Client: The target is a four helix bundle protein from Bacteroidaceae: MALTEELPIYRATYRLLNMLIRATQDFPRFYRYSLGTRMVDICLDMSMLLYKANSSYEKVELIREFLAKFGMLQMLLRVCAEQQVIDTKKVTVFALEMEKIGKQSTGWKQYNEKGQAKNGIKQ

The starting minibinder is: SLSKKELKEDLDFIELIIELLQNWVEDMEDGGDPFSMSDEELEIMIAGLSPELRRALRRMVRAMKKNNVEGLKEVKQGFKKLYRKVKDELDKQ

Predicted complex (target, then binder):
Amino acid sequence: MALTEELPIYRATYRLLNMLIRATQDFPRFYRYSLGTRMVDICLDMSMLLYKANSSYEKVELIREFLAKFGMLQMLLRVCAEQQVIDTKKVTVFALEMEKIGKQSTGWKQYNEKGQAKNGIKQ
Amino acid sequence: SLSKKELKEDLDFIELIIELLQNWVEDMEDGGDPFSMSDEELEIMIAGLSPELRRALRRMVRAMKKNNVEGLKEVKQGFKKLYRKVKDELDKQ
Repeated sequence: MALTEELPIYRATYRLLNMLIRATQDFPRFYRYSLGTRMVDICLDMSMLLYKANSSYEKVELIREFLAKFGMLQMLLRVCAEQQVIDTKKVTVFALEMEKIGKQSTGWKQYNEKGQAKNGIKQ
Repeated sequence: SLSKKELKEDLDFIELIIELLQNWVEDMEDGGDPFSMSDEELEIMIAGLSPELRRALRRMVRAMKKNNVEGLKEVKQGFKKLYRKVKDELDKQ
């Protein structure tokens, strides 16, 4: 089993975290604690879920939680764009990295769902 | 013509894209991951960008979908040239 830090999805999530920290440093005070801190915390939660999922043989629920956090992050970034807290060019960069994360996490969940279905048939 | 502010914003954007491309090239060299953004999703996302940036991003996504590492490296070099072009224009103002 690979170290979590070697996983492509973890590397992408870590890059996203750094992008968020850099972007939120420039937020106006009103949005910094309401949107900025919230997004960074969500991305930290996503990273923790990858550590838990990588060390668990029952991964599907942990990946589902990751995807839920990821969806919340997508929504908050849309809000940031609508409130003009992040310019639309930077939102494009976030969206490109997040497309990769979304594809990887959905594929990982589907792979493990097939394994769980097989194992659960005879109980 | 683009304002000084708009040129600075383009430089920041191009710099971030170059950084992203370096990471993606390294990921693809290590095993590559599929990329599945639809053409429609991409066009919505890039609609506010200059024609040159839109063309460059379309080439990027095409190379990503084909797992074309060499194509992606060429796209990265193209963004470096765009960075210099925009930087030169900013320095004139």

Consultant: All structures and binding outcomes here are predicted by computation, and none is an experimental measurement.

Client: What happens on changing the binder's leucine 49 to arginine?

Consultant: The variant is far inferior by the score. Leu49, in a loop, rests against the target's Lys89, but with arginine no reliable binding arrangement emerges. A positive charge beside that lysine is plausibly unwelcome.

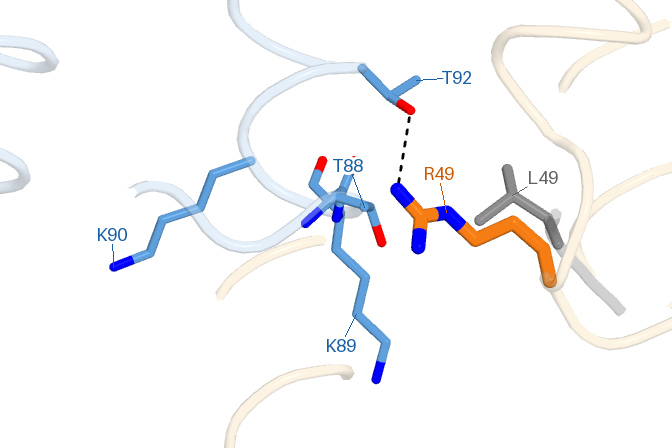
Leucine 49 to arginine near the target's Lys89 and Thr92, with the old side chain gray, the new one orange and target residues blue. Here and below, any dashes link polar atoms that lie close in one sampled model; the text counts only contacts that most of the models share.

Client: And leucine 20 to glutamate, in the binder's first helix?

Consultant: By the score, it is inferior. Glutamate touches the target's Leu96 and Glu97 as leucine does, but brings negative charge close to Glu97, which probably repels it. The binder's Trp24 also loses its hold on both residues, and new loop contacts with the target's Lys103 do not compensate.

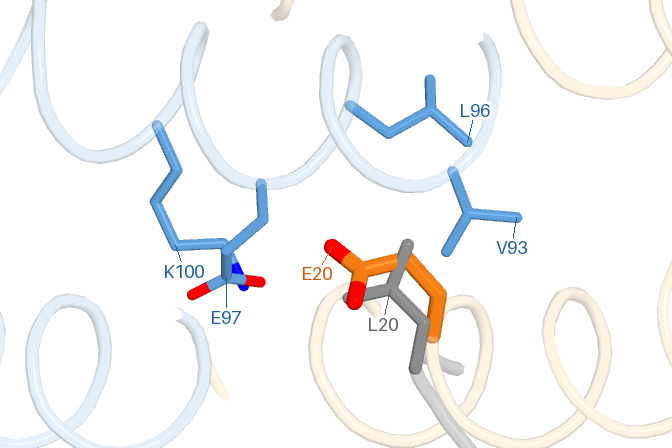
Leucine 20 to glutamate, with the target's Leu96 and Glu97.

Client: What about methionine 37 to arginine?

Consultant: This ranks as far inferior. The binder's loop residue Met37 lies against the target's Glu99, so arginine might seem a natural partner, yet the complex can no longer be modelled with confidence. Methionine's nonpolar fit may matter more than charge pairing.

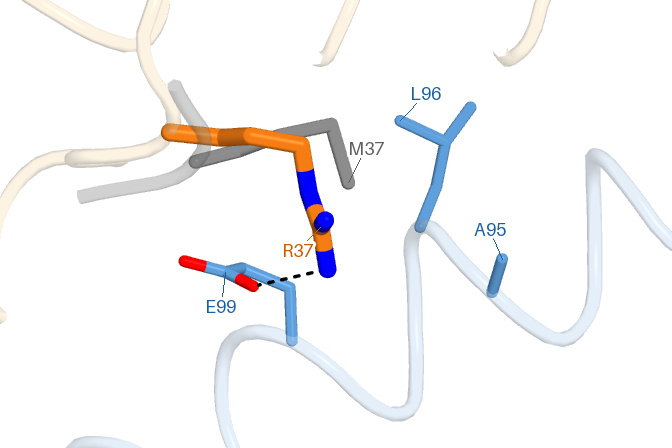
Methionine 37 to arginine, beside the target's Ala95, Leu96 and Glu99.

Client: Suppose we combine aspartate 10 to tyrosine, phenylalanine 35 to arginine and methionine 45 to tryptophan?

Consultant: The result is far inferior by the score, with no dependable placement. In the baseline, Asp10 forms a salt bridge with the target's Lys89, Phe35 leans on its Glu99, and Met45 in the second helix nestles against its Thr92, Ala95 and Leu96. Lost charge pairing or added bulk could be responsible, but the changes cannot be separated.

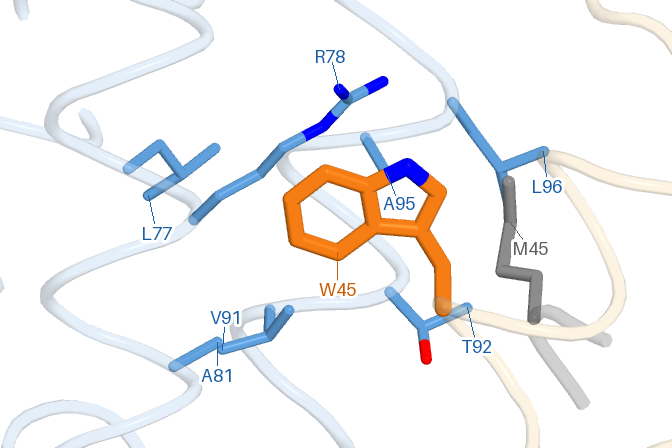
Methionine 45 to tryptophan, near the target's Thr92, Ala95 and Leu96.

Client: How does methionine 37 to glutamate fare?

Consultant: It is far inferior to the baseline. The binder shifts, leaving Glu37 only grazing the target's Val93, and its Asn23 and Asp27 lose the target's Arg15. Since both charges do badly at position 37, losing methionine's nonpolar side chain is the likelier common cause.

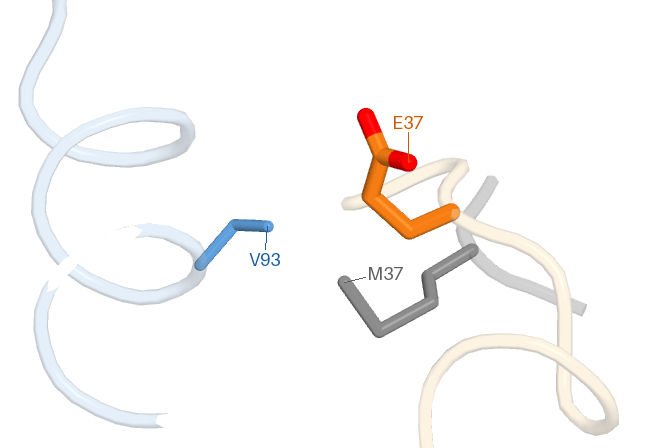
Methionine 37 to glutamate near the target's Val93, with the old binder overlaid on the new pose.

Client: What does aspartate 33 to proline do?

Consultant: The score marks it as inferior. Asp33, in the binder's loop, touches the target's Lys100 and hydrogen-bonds to its Gln104. Proline keeps only a simple contact with Gln104, suggesting that a polar side chain suits this spot.

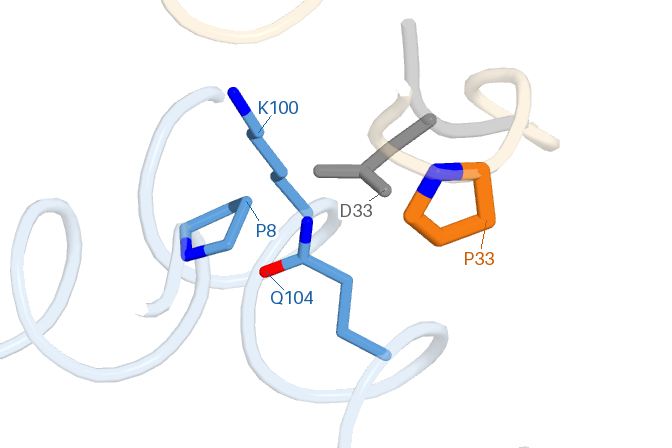
Aspartate 33 to proline, with the target's Lys100 and Gln104.

Client: And phenylalanine 13 to tryptophan?

Consultant: That is inferior by the score. Phe13, in the first helix, sits against the target's Lys89, Thr92 and Val93. Tryptophan adds hydrogen bonds to Thr92 and the Lys89 backbone, but the binder's Met45 loses its own backbone bond to Thr92. The larger ring may disturb an already snug fit.

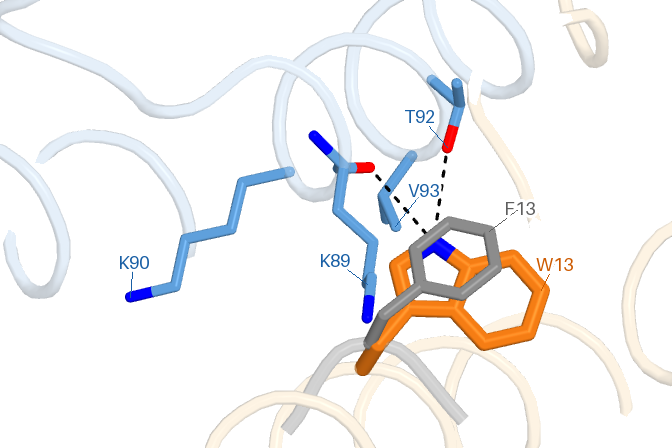
Phenylalanine 13 to tryptophan, among the target's Lys89, Thr92 and Val93.

Client: What about leucine 20 to arginine, aspartate 27 to glutamine and methionine 37 to lysine together?

Consultant: The variant comes out far inferior, and its position on the target is uncertain. It replaces two nonpolar contacts with positive charges and removes the acid that bridges the target's Arg15 and Lys100. That fits the earlier trouble with charge at 20 and 37, without isolating a cause.

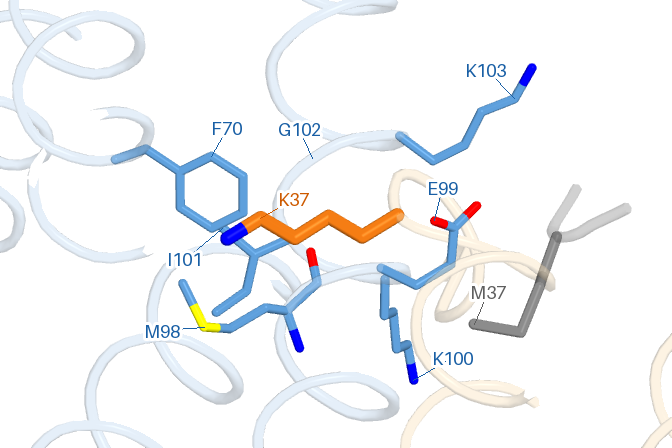
Methionine 37 to lysine near the target's Glu99 and Lys103, with the variant overlaid on the earlier pose.

Client: What comes of leucine 16 to aspartate?

Consultant: It is superior by the score and becomes the baseline. Leu16, in the first helix, touches only the target's Val93. Aspartate keeps that contact and adds a salt bridge to the target's Lys90, which probably outweighs the binder's Ile17 loosening from Val93.

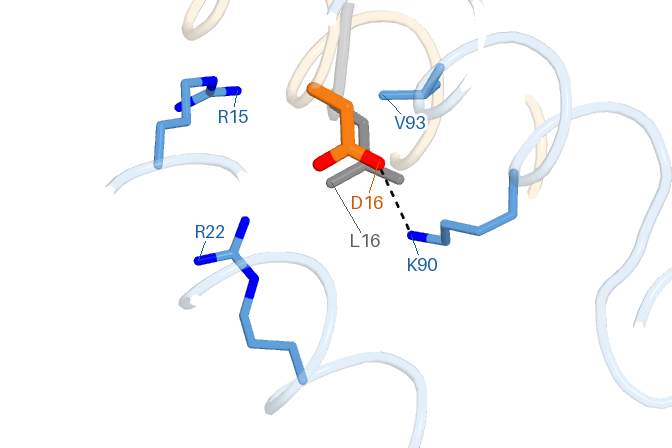
Leucine 16 to aspartate, with the target's Lys90 and Val93.

Client: And aspartate 10 to asparagine, isoleucine 17 to proline and leucine 49 to phenylalanine?

Consultant: Together they are far inferior, yielding no trustworthy complex. Asparagine lacks the charge to pair with the target's Lys89, and phenylalanine adds bulk beside that same lysine. Ile17 hardly reaches the target, but proline could kink the first helix. Any of these might contribute.

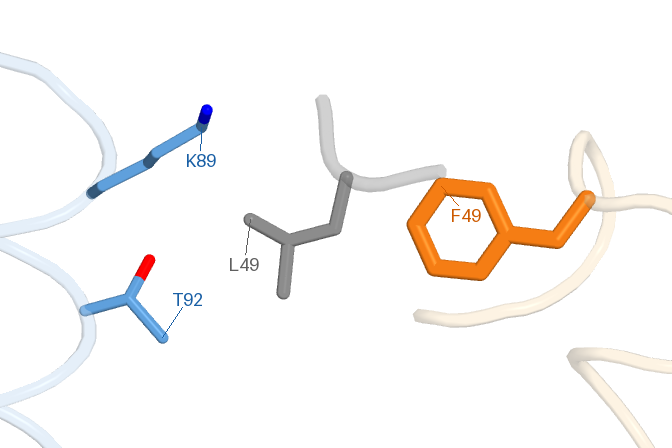
Leucine 49 to phenylalanine near the target's Lys89 and Thr92, with the variant overlaid on the earlier pose.

Client: How about serine 36 to aspartate?

Consultant: The score rates it superior, so it joins Asp16 in the baseline. Where the loop's serine simply touches the target's Lys103, aspartate makes a backbone hydrogen bond to it, and the binder's Leu20 gains contact with the target's Val93. Negative charge may suit the nearby lysine, although no salt bridge appears.

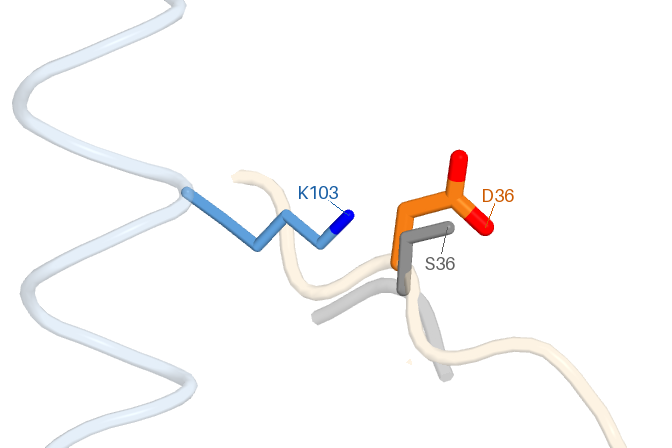
Serine 36 to aspartate, beside the target's Lys103.

Client: What if we make leucine 20 to phenylalanine, aspartate 27 to glutamine and leucine 49 to isoleucine?

Consultant: That combination is inferior by the score. Phe20 loses the target's Val93, Gln27 trades salt bridges with its Arg15 and Lys100 for a hydrogen bond to Gln104, and Ile49 moves from its Lys89 to Thr92. The binder's Trp24 and Asp30 lose contacts too. Weaker charge pairing is a plausible cause, though no single change can be blamed.

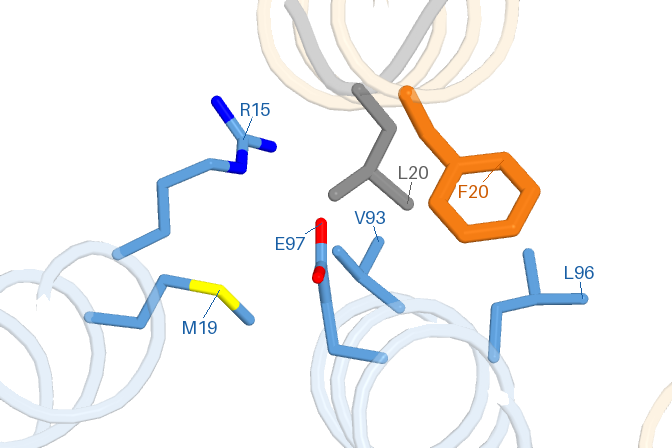
Leucine 20 to phenylalanine, near the target's Val93, Leu96 and Glu97.

Client: And asparagine 23 to tyrosine, proline 34 to glutamate and glutamate 41 to histidine?

Consultant: This variant is superior, and all three changes enter the baseline. Tyr23, in the first helix, offers the target's Arg15 a broad ring in place of asparagine's amide. Glu34, like the proline, only brushes the target, near Lys100 and Lys103. His41, in the second helix, removes a negative charge close to the target's Glu99. Each could help, but their shares are unknown.

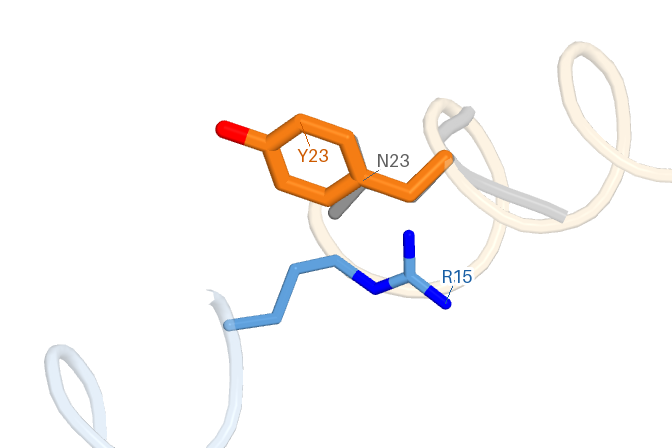
Asparagine 23 to tyrosine, against the target's Arg15.

Client: What happens with tryptophan 24 to threonine?

Consultant: By the score, the variant is inferior. The binder's Trp24 covers the target's Leu96 and Lys100 and hydrogen-bonds to its Glu97. Threonine offers only a hydrogen bond to Lys100, and is probably too small to replace the ring.

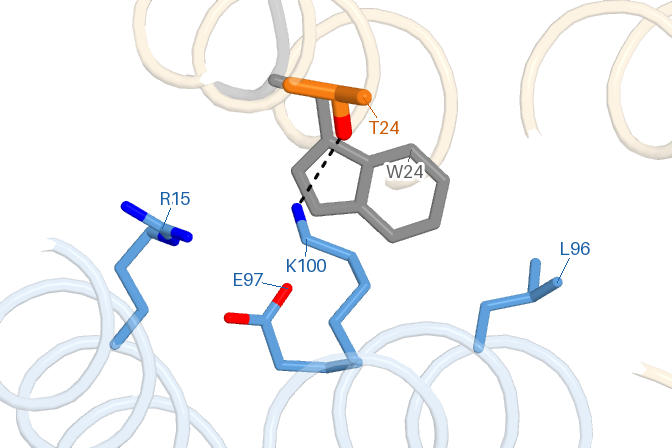
Tryptophan 24 to threonine, with the target's Leu96, Glu97 and Lys100.

Client: And aspartate 27 to glutamate?

Consultant: It is about level with the baseline and is not kept. The longer acid still bridges the target's Arg15 and Lys100, though the binder's Asp30 loses its salt bridge to the target's Arg11. Charge seems to matter more than length here.

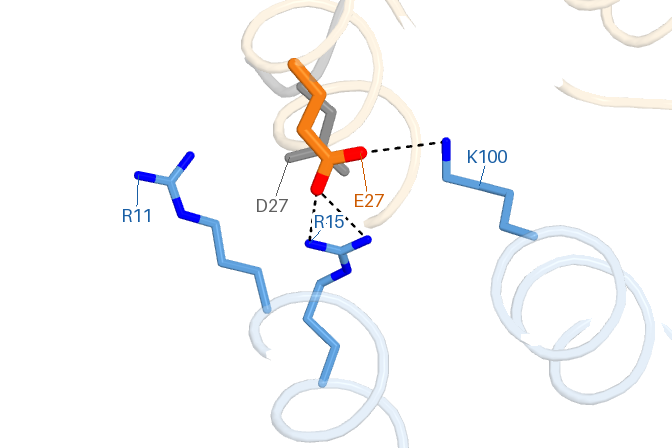
Aspartate 27 to glutamate, with the target's Arg11, Arg15 and Lys100.

Client: What about aspartate 12 to asparagine, leucine 57 to methionine and tyrosine 83 to arginine?

Consultant: The score is essentially unchanged, so the baseline stays. Binder positions 12 and 83 make no lasting target contact either way. Met57, in the third helix, meets the target's Leu96 more fully than leucine does, but the binder's Leu20 loses the target's Glu97, perhaps offsetting that.

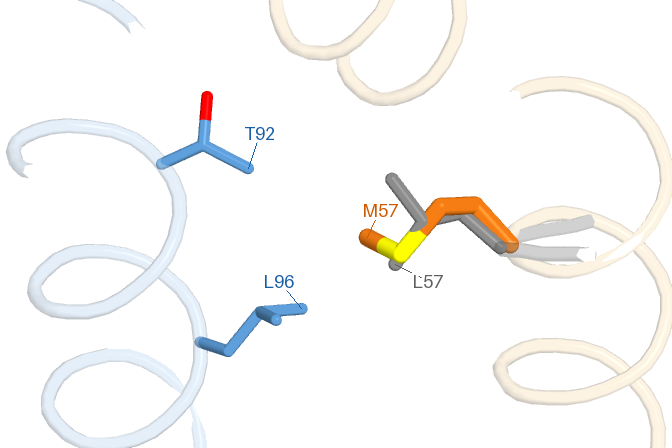
Leucine 57 to methionine, near the target's Thr92 and Leu96.

Client: Which design is best overall?

Consultant: The one carrying Asp16, Tyr23, Glu34, Asp36 and His41. It is far superior to the start by the score, with a confidently predicted interface: SLSKKELKEDLDFIEDIIELLQYWVEDMEDGGDEFDMSDEHLEIMIAGLSPELRRALRRMVRAMKKNNVEGLKEVKQGFKKLYRKVKDELDKQ

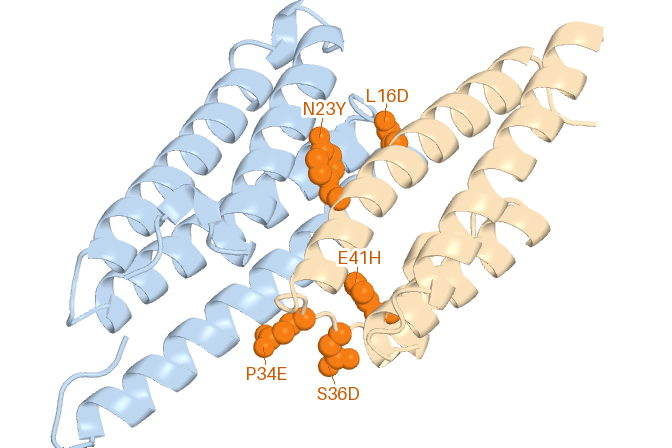
The final complex, with the target pale blue, the binder pale orange and side chains that differ from the start as orange spheres.

Client: So what does this target want from a binder?

Consultant: The predictions favor a nonpolar core ringed by acids. The binder's Phe13, Trp24, Met45 and Met60 cover the target's helical patch of Thr92, Val93, Ala95 and Leu96, while Leu20, Met37 and Leu49 rest against the target's Glu97, Glu99 and Lys89 respectively. Size appears to count, with phenylalanine preferred to tryptophan at 13 and tryptophan to threonine at 24.

Around that core, the favored binder pairs Asp10 with the target's Lys89, Asp16 with Lys90, Glu19 with Arg22, Asp30 with Arg11, Asp33 with Lys100, and either acid at 27 with Arg15 and Lys100. Aspartate also suits position 36. Tyr23, Glu34 and His41 are supported only as a group.

The predictions argue against proline at 33, an acid at 20, arginine at 49 and either charge at 37, even where an opposite charge on the target looks inviting.